# Reading a Nanobody Interface on ThiS, Step by Step

The target is the thiamine biosynthesis protein ThiS from Polyangiaceae; the sequence used may be one domain of it.

Target sequence: MVVIELYGVARLRAGHDHVEVEASSLGEAIQALGARCPALSPHVVEGPRLSPSYLVAVNGRHLTADPDTPLAEGDVVVLLSADAGG

Starting nanobody, numbered sequentially along the chain: QVQLQESGGGLVQAGGSLRLTCALSERNPRIVMLGWFRQPPGKEREFVASLIVIIDAAHYTDSVKGRFTISRDNAENTLYLQMNSLKTEDTAVYYCAALELLPGVTTAPYNYWGQGTQVTVSS

Predicted structure:
Amino acid sequence: MVVIELYGVARLRAGHDHVEVEASSLGEAIQALGARCPALSPHVVEGPRLSPSYLVAVNGRHLTADPDTPLAEGDVVVLLSADAGG
Amino acid sequence: QVQLQESGGGLVQAGGSLRLTCALSERNPRIVMLGWFRQPPGKEREFVASLIVIIDAAHYTDSVKGRFTISRDNAENTLYLQMNSLKTEDTAVYYCAALELLPGVTTAPYNYWGQGTQVTVSS
Repeated sequence: MVVIELYGVARLRAGHDHVEVEASSLGEAIQALGARCPALSPHVVEGPRLSPSYLVAVNGRHLTADPDTPLAEGDVVVLLSADAGG
Repeated sequence: QVQLQESGGGLVQAGGSLRLTCALSERNPRIVMLGWFRQPPGKEREFVASLIVIIDAAHYTDSVKGRFTISRDNAENTLYLQMNSLKTEDTAVYYCAALELLPGVTTAPYNYWGQGTQVTVSS
């Protein structure tokens, strides 16, 4: 399981602080997130892709929006808006 | 260019505590993550803790959870690492790091690094 942590607008739209999904890539995780939380589409997620104004931090180690980013069991993915309030 | 300067390292007995400080030379609104890494003797540099600036969300490597706390003082432009219950395996050079996210970039590593401060934990 991968943990997706939600903040700001994404947290409000989803109604959850976090969601756990099975995924081996960011694209799989984002697709599962959208299925679990339909209110995030299309403003935050669309299929396996993040909206252009979003990216993730993976285990606090780097930022990425690449759906091919590999994920492993127990990874923590923090969903962040790259558009600081704008 | 932001510059990072660590301080607070030293020699401490196992079970003891140290607080590391990282001074940032300037404010940069594009810095979105701050972090601590360490390089144990004879090993590669490894992740210790990070702070996502906007939301104050902290993440830790498993071996330090419950013992180390990352925090910052925005007014002083300073990042901290409080290290409690230190073990000999915590012996390393500790590095402060910052991640600047440039416009249009979709993947970014930590791109600013300090010089490091030595922490030595004796038994």

The structures and binding outcomes described here all come from a structure prediction model; no assay has measured any of them.

## Step 1: I55T/H59Y

Binding was evaluated for I55T/H59Y, two replacements in the binder's second binding loop (CDR2), and the model predicted that they neither helped nor hurt. The working design stayed as it was.

In the starting design, the binder's I55 rested against the target's Y7, and T55 kept that contact. The binder's H59 had leaned on the target's V76. Y59 held on to V76 and also reached the target's N59 and G60, as a larger aromatic side chain can. Elsewhere, T107 in the third loop (CDR3) lost its hydrogen bond to the target's T64. That loss may have offset the new contacts of Y59, though the pair cannot be separated here.

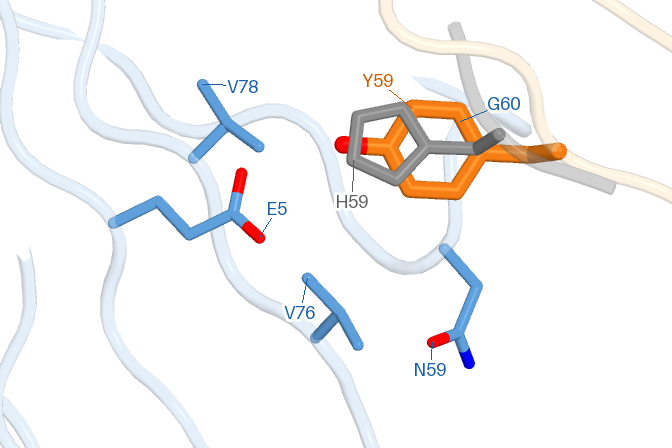
Close-up of H59Y, with the old side chain in gray, the new one in orange and the target's E5, N59, G60, V76 and V78 in blue. In every panel, a dashed line is a polar contact in that particular model; the discussion ignores those that don't recur across predictions.

## Step 2: S50Q/A108L

The next replacements were S50Q in CDR2 and A108L in CDR3. Predicted affinity for the target worsened by a large margin, and neither was carried forward.

Two hydrogen bonds were at stake. The side chain of the binder's S50 bonded to the backbone of the target's G60 and lay against that residue, while A108 paired with the target's L63, backbone to backbone. With Q50 and L108 in place, the model could not settle on a reliable arrangement, so there are no new contacts to interpret. Both new side chains are bulkier than the ones they replaced, and crowding is a likely reason. The step does not show which of them mattered more.

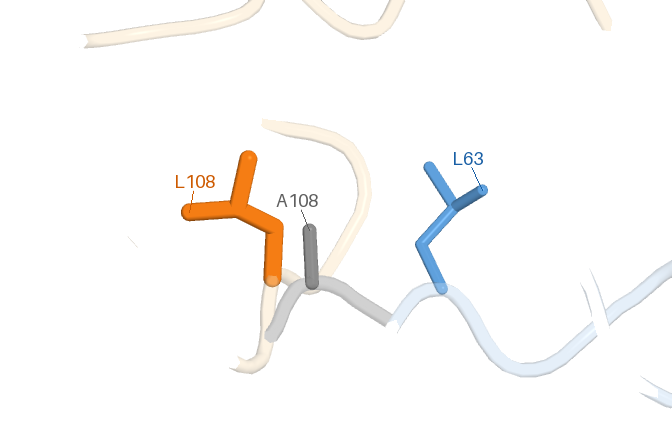
Close-up of A108L beside the target's L63.

## Step 3: I52D/L99D

Binding of the target by this binder after I52D in CDR2 and L99D in CDR3 was predicted to deteriorate severely. The working design was again kept unchanged.

Both original side chains were greasy and sat on greasy parts of the target: the binder's I52 on V78 and L80, and its L99 on L63. Aspartate is negatively charged and gains little from such neighbors, which probably explains the result. The model gave no trustworthy placement for either D52 or D99, so the damage cannot be divided between them.

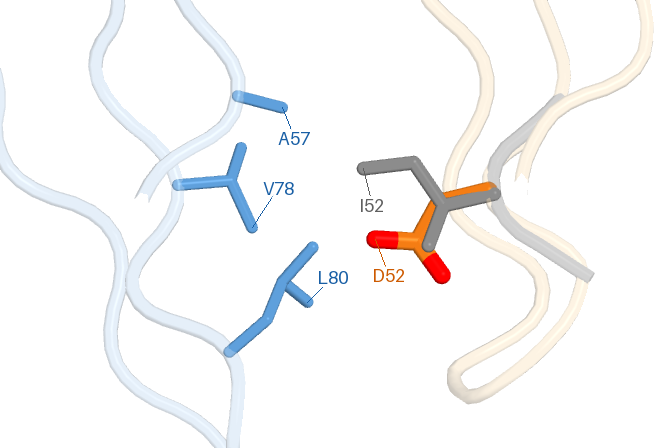
Close-up of I52D, laid onto the earlier design's pose, near the target's A57, V78 and L80.

## Step 4: I54K/P109E

Judged against the working design, I54K in CDR2 together with P109E in CDR3 conferred improved predicted binding to the target. Both replacements were carried forward.

Neither original residue had a steady contact with the target. K54 now lay against the target's A84, and E109 came just within reach of the target's H62. T107, meanwhile, lost its hydrogen bond to the target's T64, so the predicted gain came in spite of that loss. A plausible reason is that the long lysine side chain used a part of the target that I54 had left alone. E109 may have contributed too, since the two were only tried together.

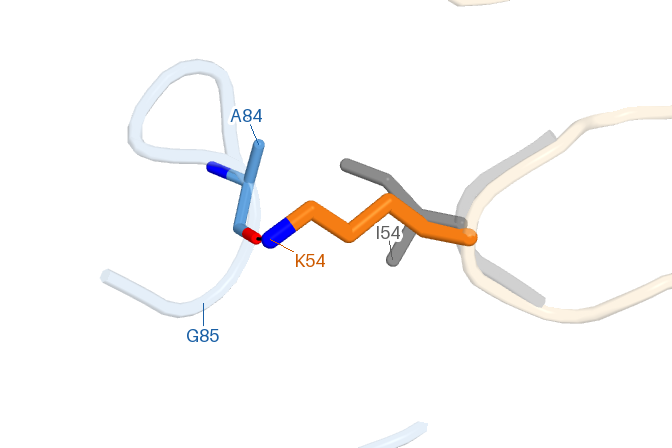
Close-up of I54K near the target's A84 and G85.

## Step 5: T107N

Binding was evaluated for T107N, a single replacement in CDR3, and it was predicted to neither help nor hurt. T107 stayed in the working design.

By this point T107 made only light contact with the target's L63 and T64. N107 touched the same two residues just as lightly and added a faint contact with the target's H62. Both side chains are small, polar and uncharged, so exchanging one for the other probably changed little at this spot.

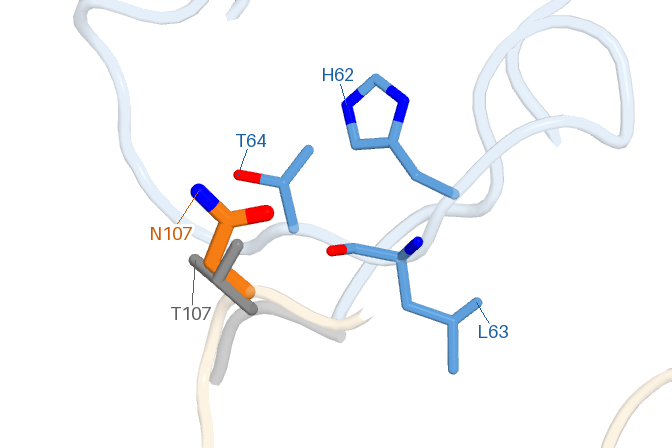
Close-up of T107N near the target's H62, L63 and T64.

## Step 6: L99Y/Y110R

The sixth step paired L99Y with Y110R, both in CDR3. Predicted affinity for the target worsened greatly, and the working design kept L99 and Y110.

L99 had been seated on the target's L63. Y110 did two jobs: its side chain hydrogen-bonded to the backbone of the target's G60, and it lay against the target's R61. The model found no dependable position for Y99 or R110. One likely problem is charge, because R110 would put a positive side chain next to the target's R61, which is also positive. Since L99Y was made at the same time, its share of the damage remains unknown.

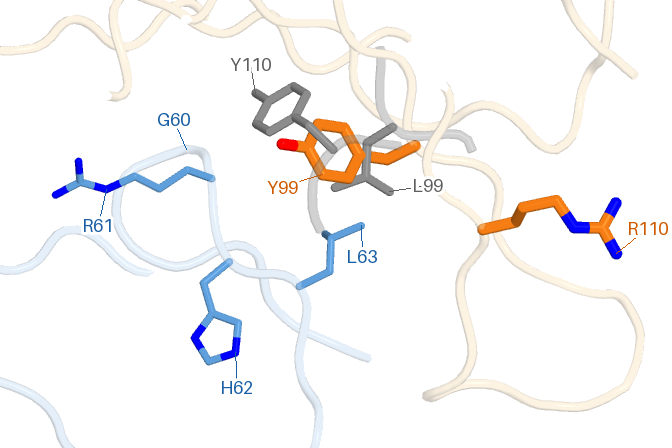
Close-up of L99Y and Y110R near the target's G60, R61, H62 and L63.

## Step 7: V105Y

Binding of the target by this binder after V105Y, in CDR3, was predicted to remain comparable. The replacement was not carried forward.

V105 had only grazed the target's L55, and Y105 had no steady contact with the target at all. Nearby, the binder's A108 settled against the target's L63. With so little contact to lose, position 105 probably lies at the margin of the interface, where even a large change in side-chain size has little effect.

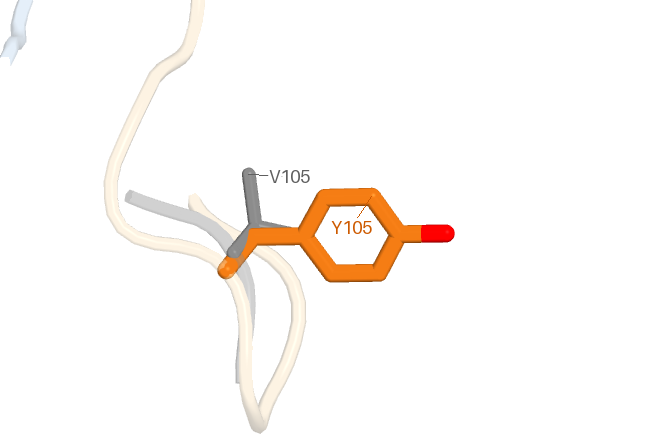
Close-up of V105Y, with no target residue close enough to be drawn.

## Step 8: V32L

Judged against the working design, V32L in the first binding loop (CDR1) conferred no change in predicted binding to the target. V32 was retained.

V32 rested on the target's L63, and L32 did the same. Valine and leucine are both greasy and differ modestly in size, so the contact was likely preserved in kind, with nothing new added.

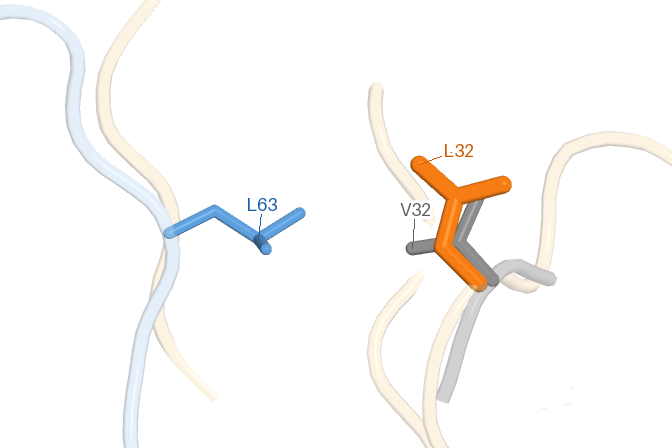
Close-up of V32L beside the target's L63.

## Step 9: A57F

Binding was evaluated for A57F, a single replacement in CDR2, and it was predicted to help. F57 became part of the working design.

A57 had made only slight contact with the target's Y7. F57 spread across four target residues: E5, Y7, V76 and V78. In exchange, the binder's S50 lost its hydrogen bond to the backbone of the target's G60, though it still touched that residue. The likely reason for the predicted gain is that a large aromatic side chain covered a mostly greasy area that alanine was too small to fill. Because nothing else was altered, the outcome belongs to this replacement.

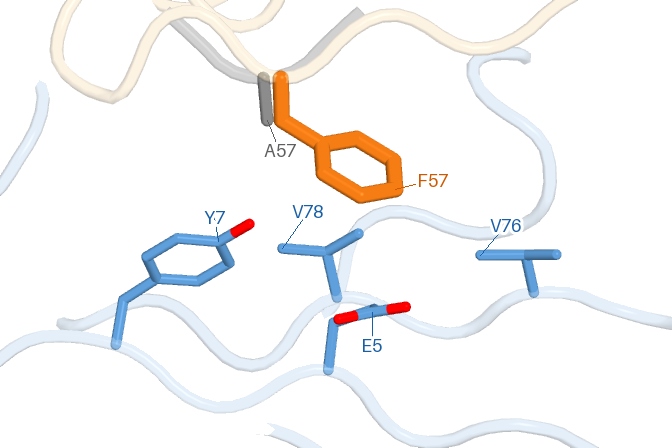
Close-up of A57F near the target's E5, Y7, V76 and V78.

## Step 10: M33K/S50I

Step 10 combined M33K in CDR1 with S50I in CDR2. Predicted affinity for the target worsened dramatically, and both replacements were dropped.

The binder's M33 had lain across the target's G60, H62 and L63, and its S50 had been in contact with G60. The model gave no reliable placement for K33 or I50. Lysine puts a positive charge where a greasy methionine had been, which is a reasonable suspect. I50 is also bulkier than serine and cannot hydrogen-bond through its side chain, so the fault cannot be assigned to one of the two.

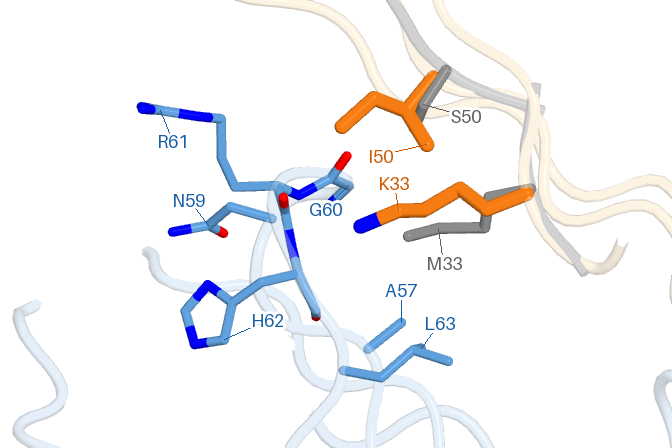
Close-up of M33K and S50I, laid onto the earlier design's pose, near the target's A57, N59, G60, R61, H62 and L63.

## Step 11: D56G/F57V

Binding of the target by this binder after D56G/F57V, two neighboring replacements in CDR2, was predicted to deteriorate. The working design kept D56 and F57.

Position 56 had no steady contact with the target before or after. At position 57, the broad contact of F57 with the target's E5, Y7, V76 and V78 shrank to V57 touching Y7 alone. The binder's S50 regained its hydrogen bond to the backbone of G60, but this was evidently not enough to compensate. Valine is smaller than phenylalanine, and the lost coverage is the likeliest reason, although D56G was changed alongside it.

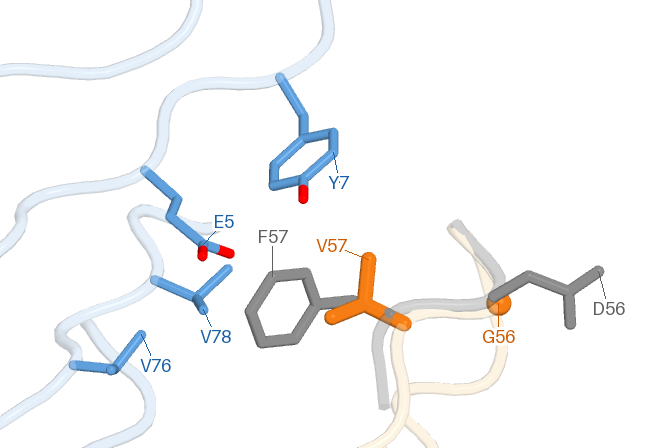
Close-up of F57V and D56G near the target's E5, Y7, V76 and V78.

## Step 12: D56G/F57R

Judged against the working design, D56G/F57R conferred improved predicted binding to the target. Both replacements were carried forward.

G56 again had no steady contact. R57 gave up the broad greasy contact of F57 and formed a salt bridge with the target's E5, a pairing of opposite charges that probably underlies the gain. Around it, S50 recovered its hydrogen bond to the backbone of the target's G60, and the binder's H59 moved from the target's V76 to G60. F47, a framework residue, lost its contact with G60.

The previous step makes a useful comparison. Both variants carried G56, so the difference between them comes from residue 57, where arginine was predicted to serve better than valine. What D56G did by itself remains untested.

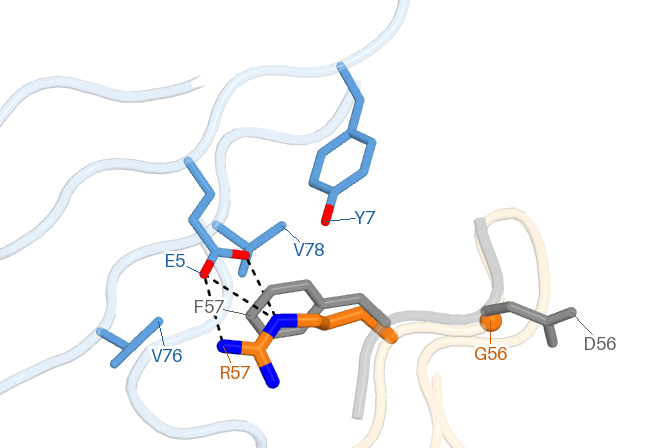
Close-up of F57R and D56G near the target's E5, Y7, V76 and V78.

## Step 13: P29V/V32M

Binding was evaluated for P29V/V32M, both in CDR1, and the pair was predicted to neither help nor hurt. The working design did not change.

Position 29 had no steady contact with the target in either form. M32 rested on the target's L63, just as V32 had, while the binder's L101 in CDR3 lost its own contact with L63. Methionine is another greasy side chain, which probably explains why it was tolerated here, as leucine had been.

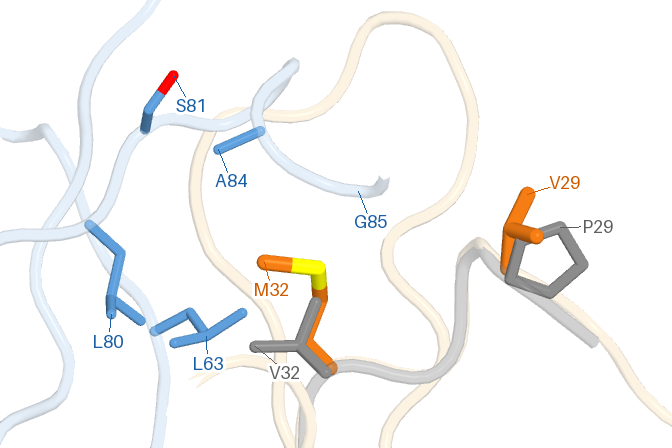
Close-up of V32M and P29V near the target's L63, L80, S81, A84 and G85.

## Step 14: T106V/T107S

The next two replacements, T106V and T107S, were neighbors in CDR3. Predicted affinity for the target was maintained, and the working design kept both threonines.

Residue 106 paired with the target's A65 through a backbone-to-backbone hydrogen bond, and V106 kept it. S107 stayed against the target's T64, as T107 had. The binder's K54 lost its contact with the target's A84, without a visible cost overall. Since the bond at position 106 does not involve the side chain, it is unsurprising that a similarly sized one could take its place.

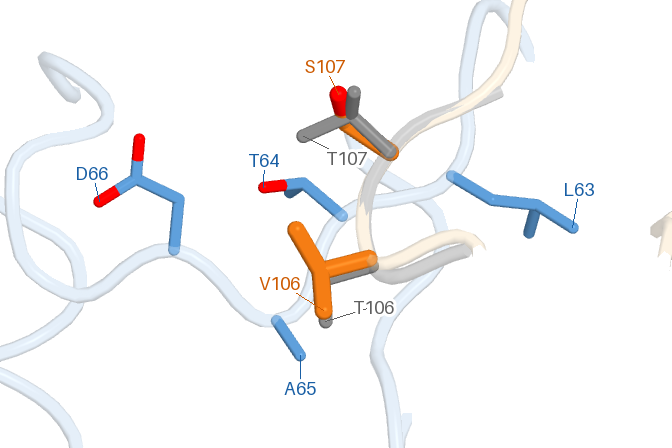
Close-up of T106V and T107S near the target's L63, T64, A65 and D66.

## Step 15: S50Y

Binding of the target by this binder after S50Y, a lone replacement in CDR2, was predicted to deteriorate drastically. S50 stayed.

The side chain of S50 had been hydrogen-bonded to the backbone of the target's G60. Y50 lost that bond and lay against the target's N59 and G60 instead. Its neighbors suffered as well: the binder's F47 came away from the target's R61, and its H59 from N59 and G60. Tyrosine is much larger than serine and probably pushed these residues aside. With no second replacement involved, this is the clearest evidence that position 50 is sensitive.

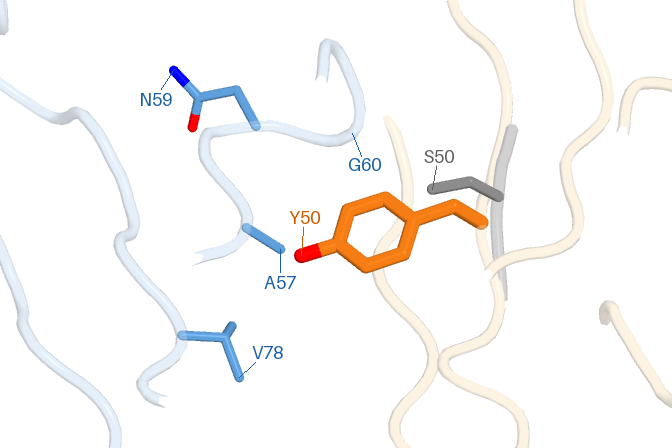
Close-up of S50Y near the target's A57, N59, G60 and V78.

## Step 16: I52T

Judged against the working design, I52T in CDR2 conferred diminished predicted binding to the target, and it was not carried forward.

I52 had covered the target's V78 and L80. T52 still reached L80 but lost V78. Threonine is smaller and more polar than isoleucine, so it probably suits this greasy spot less well. This was a single replacement, and it supports what the aspartate at the same position in step 3 could only suggest.

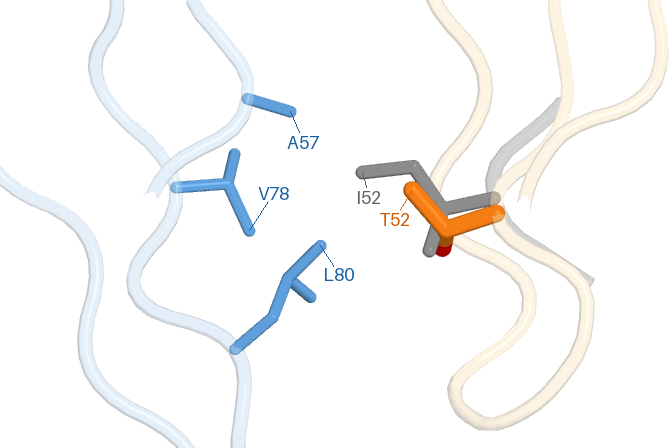
Close-up of I52T near the target's A57, V78 and L80.

## Step 17: M33Y/T107W

Binding was evaluated for M33Y in CDR1 with T107W in CDR3, and the pair was predicted to hurt badly. Neither entered the working design.

On contacts alone, this is surprising. Y33 kept the target's G60, H62 and L63, added A57, and gained a side-chain hydrogen bond to the backbone of G60. W107 kept T64 and added H62. The only recorded loss was the binder's K54 coming away from the target's A84, which had also happened in step 14 without harm. The contacts therefore do not explain the outcome. Both new side chains are bulky, so strain is possible, but nothing here demonstrates it.

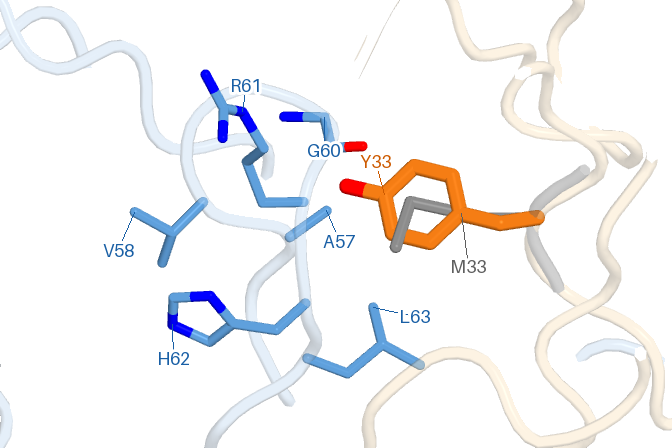
Close-up of M33Y near the target's A57, V58, G60, R61, H62 and L63.

## Step 18: S50D/I55V

The last step joined S50D and I55V, both in CDR2. Predicted affinity for the target worsened by a wide margin, and the working design remained as step 12 had left it.

S50 had bonded to the backbone of the target's G60, and I55 had rested on the target's Y7. The model placed neither D50 nor V55 reliably. Replacing isoleucine with valine is a mild change, whereas aspartate brings a negative charge into a sensitive position, so S50D is the likelier culprit. The pair was not separated, however.

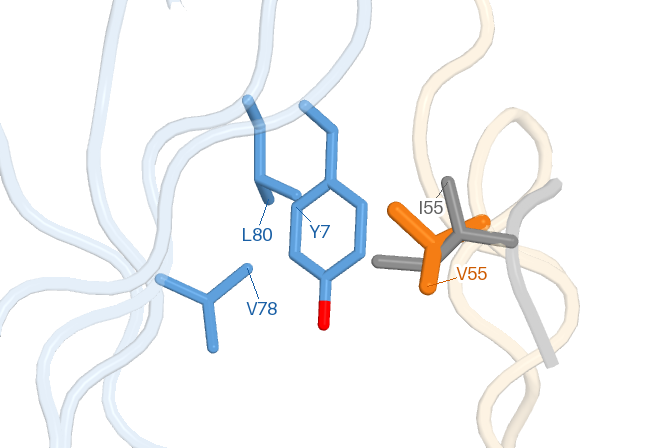
Close-up of I55V near the target's Y7, V78 and L80.

## The best design

The best design overall was the one reached at step 12. It differs from the starting nanobody by I54K, D56G, A57R and P109E, and it is predicted to bind far better than the start.

Final nanobody sequence: QVQLQESGGGLVQAGGSLRLTCALSERNPRIVMLGWFRQPPGKEREFVASLIVKIGRAHYTDSVKGRFTISRDNAENTLYLQMNSLKTEDTAVYYCAALELLPGVTTAEYNYWGQGTQVTVSS

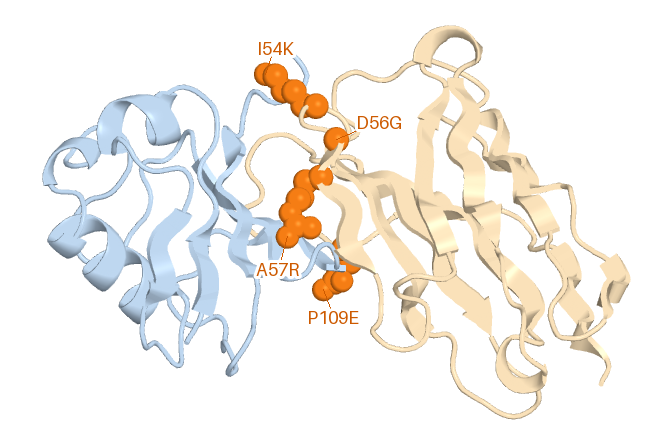
The whole final complex, with the target in pale blue, the binder in pale orange and the side chains that differ from the start as orange spheres.

## What this target wants from a binder

The predictions favor a greasy core with small, well-placed polar contacts around it. I52 is best supported: it covers the target's V78 and L80, and threonine alone weakened predicted binding. L99 and M33 also sit on greasy or mixed surface, and every replacement tried there fared far worse, though always with a partner. Position 32 needs only a greasy side chain, as valine, leucine and methionine performed alike.

Position 50 favors serine, small enough to fit and able to bond to the backbone of the target's G60. Tyrosine failed there on its own, and glutamine, isoleucine and aspartate failed in pairs. Keeping A108 and Y110 is also prudent, though neither was tested alone.

Position 57 offers the most room for improvement. Phenylalanine was predicted to beat alanine by covering more surface, and arginine, facing the target's E5, did better still when G56 came with it. At position 54, a long, positively charged lysine is favored, with the caution that it arrived together with P109E.

Other positions are forgiving. V105 tolerated tyrosine, and T107 accepted asparagine or serine, while tryptophan there appeared only in a failed pair. T106 bonds through its backbone, so valine served as well.

The predictions advise against placing charge on the greasy core, adding bulk at position 50, or setting a positive side chain beside the target's R61. They also warn against simply counting contacts: step 17 gained several and was still predicted to bind far worse.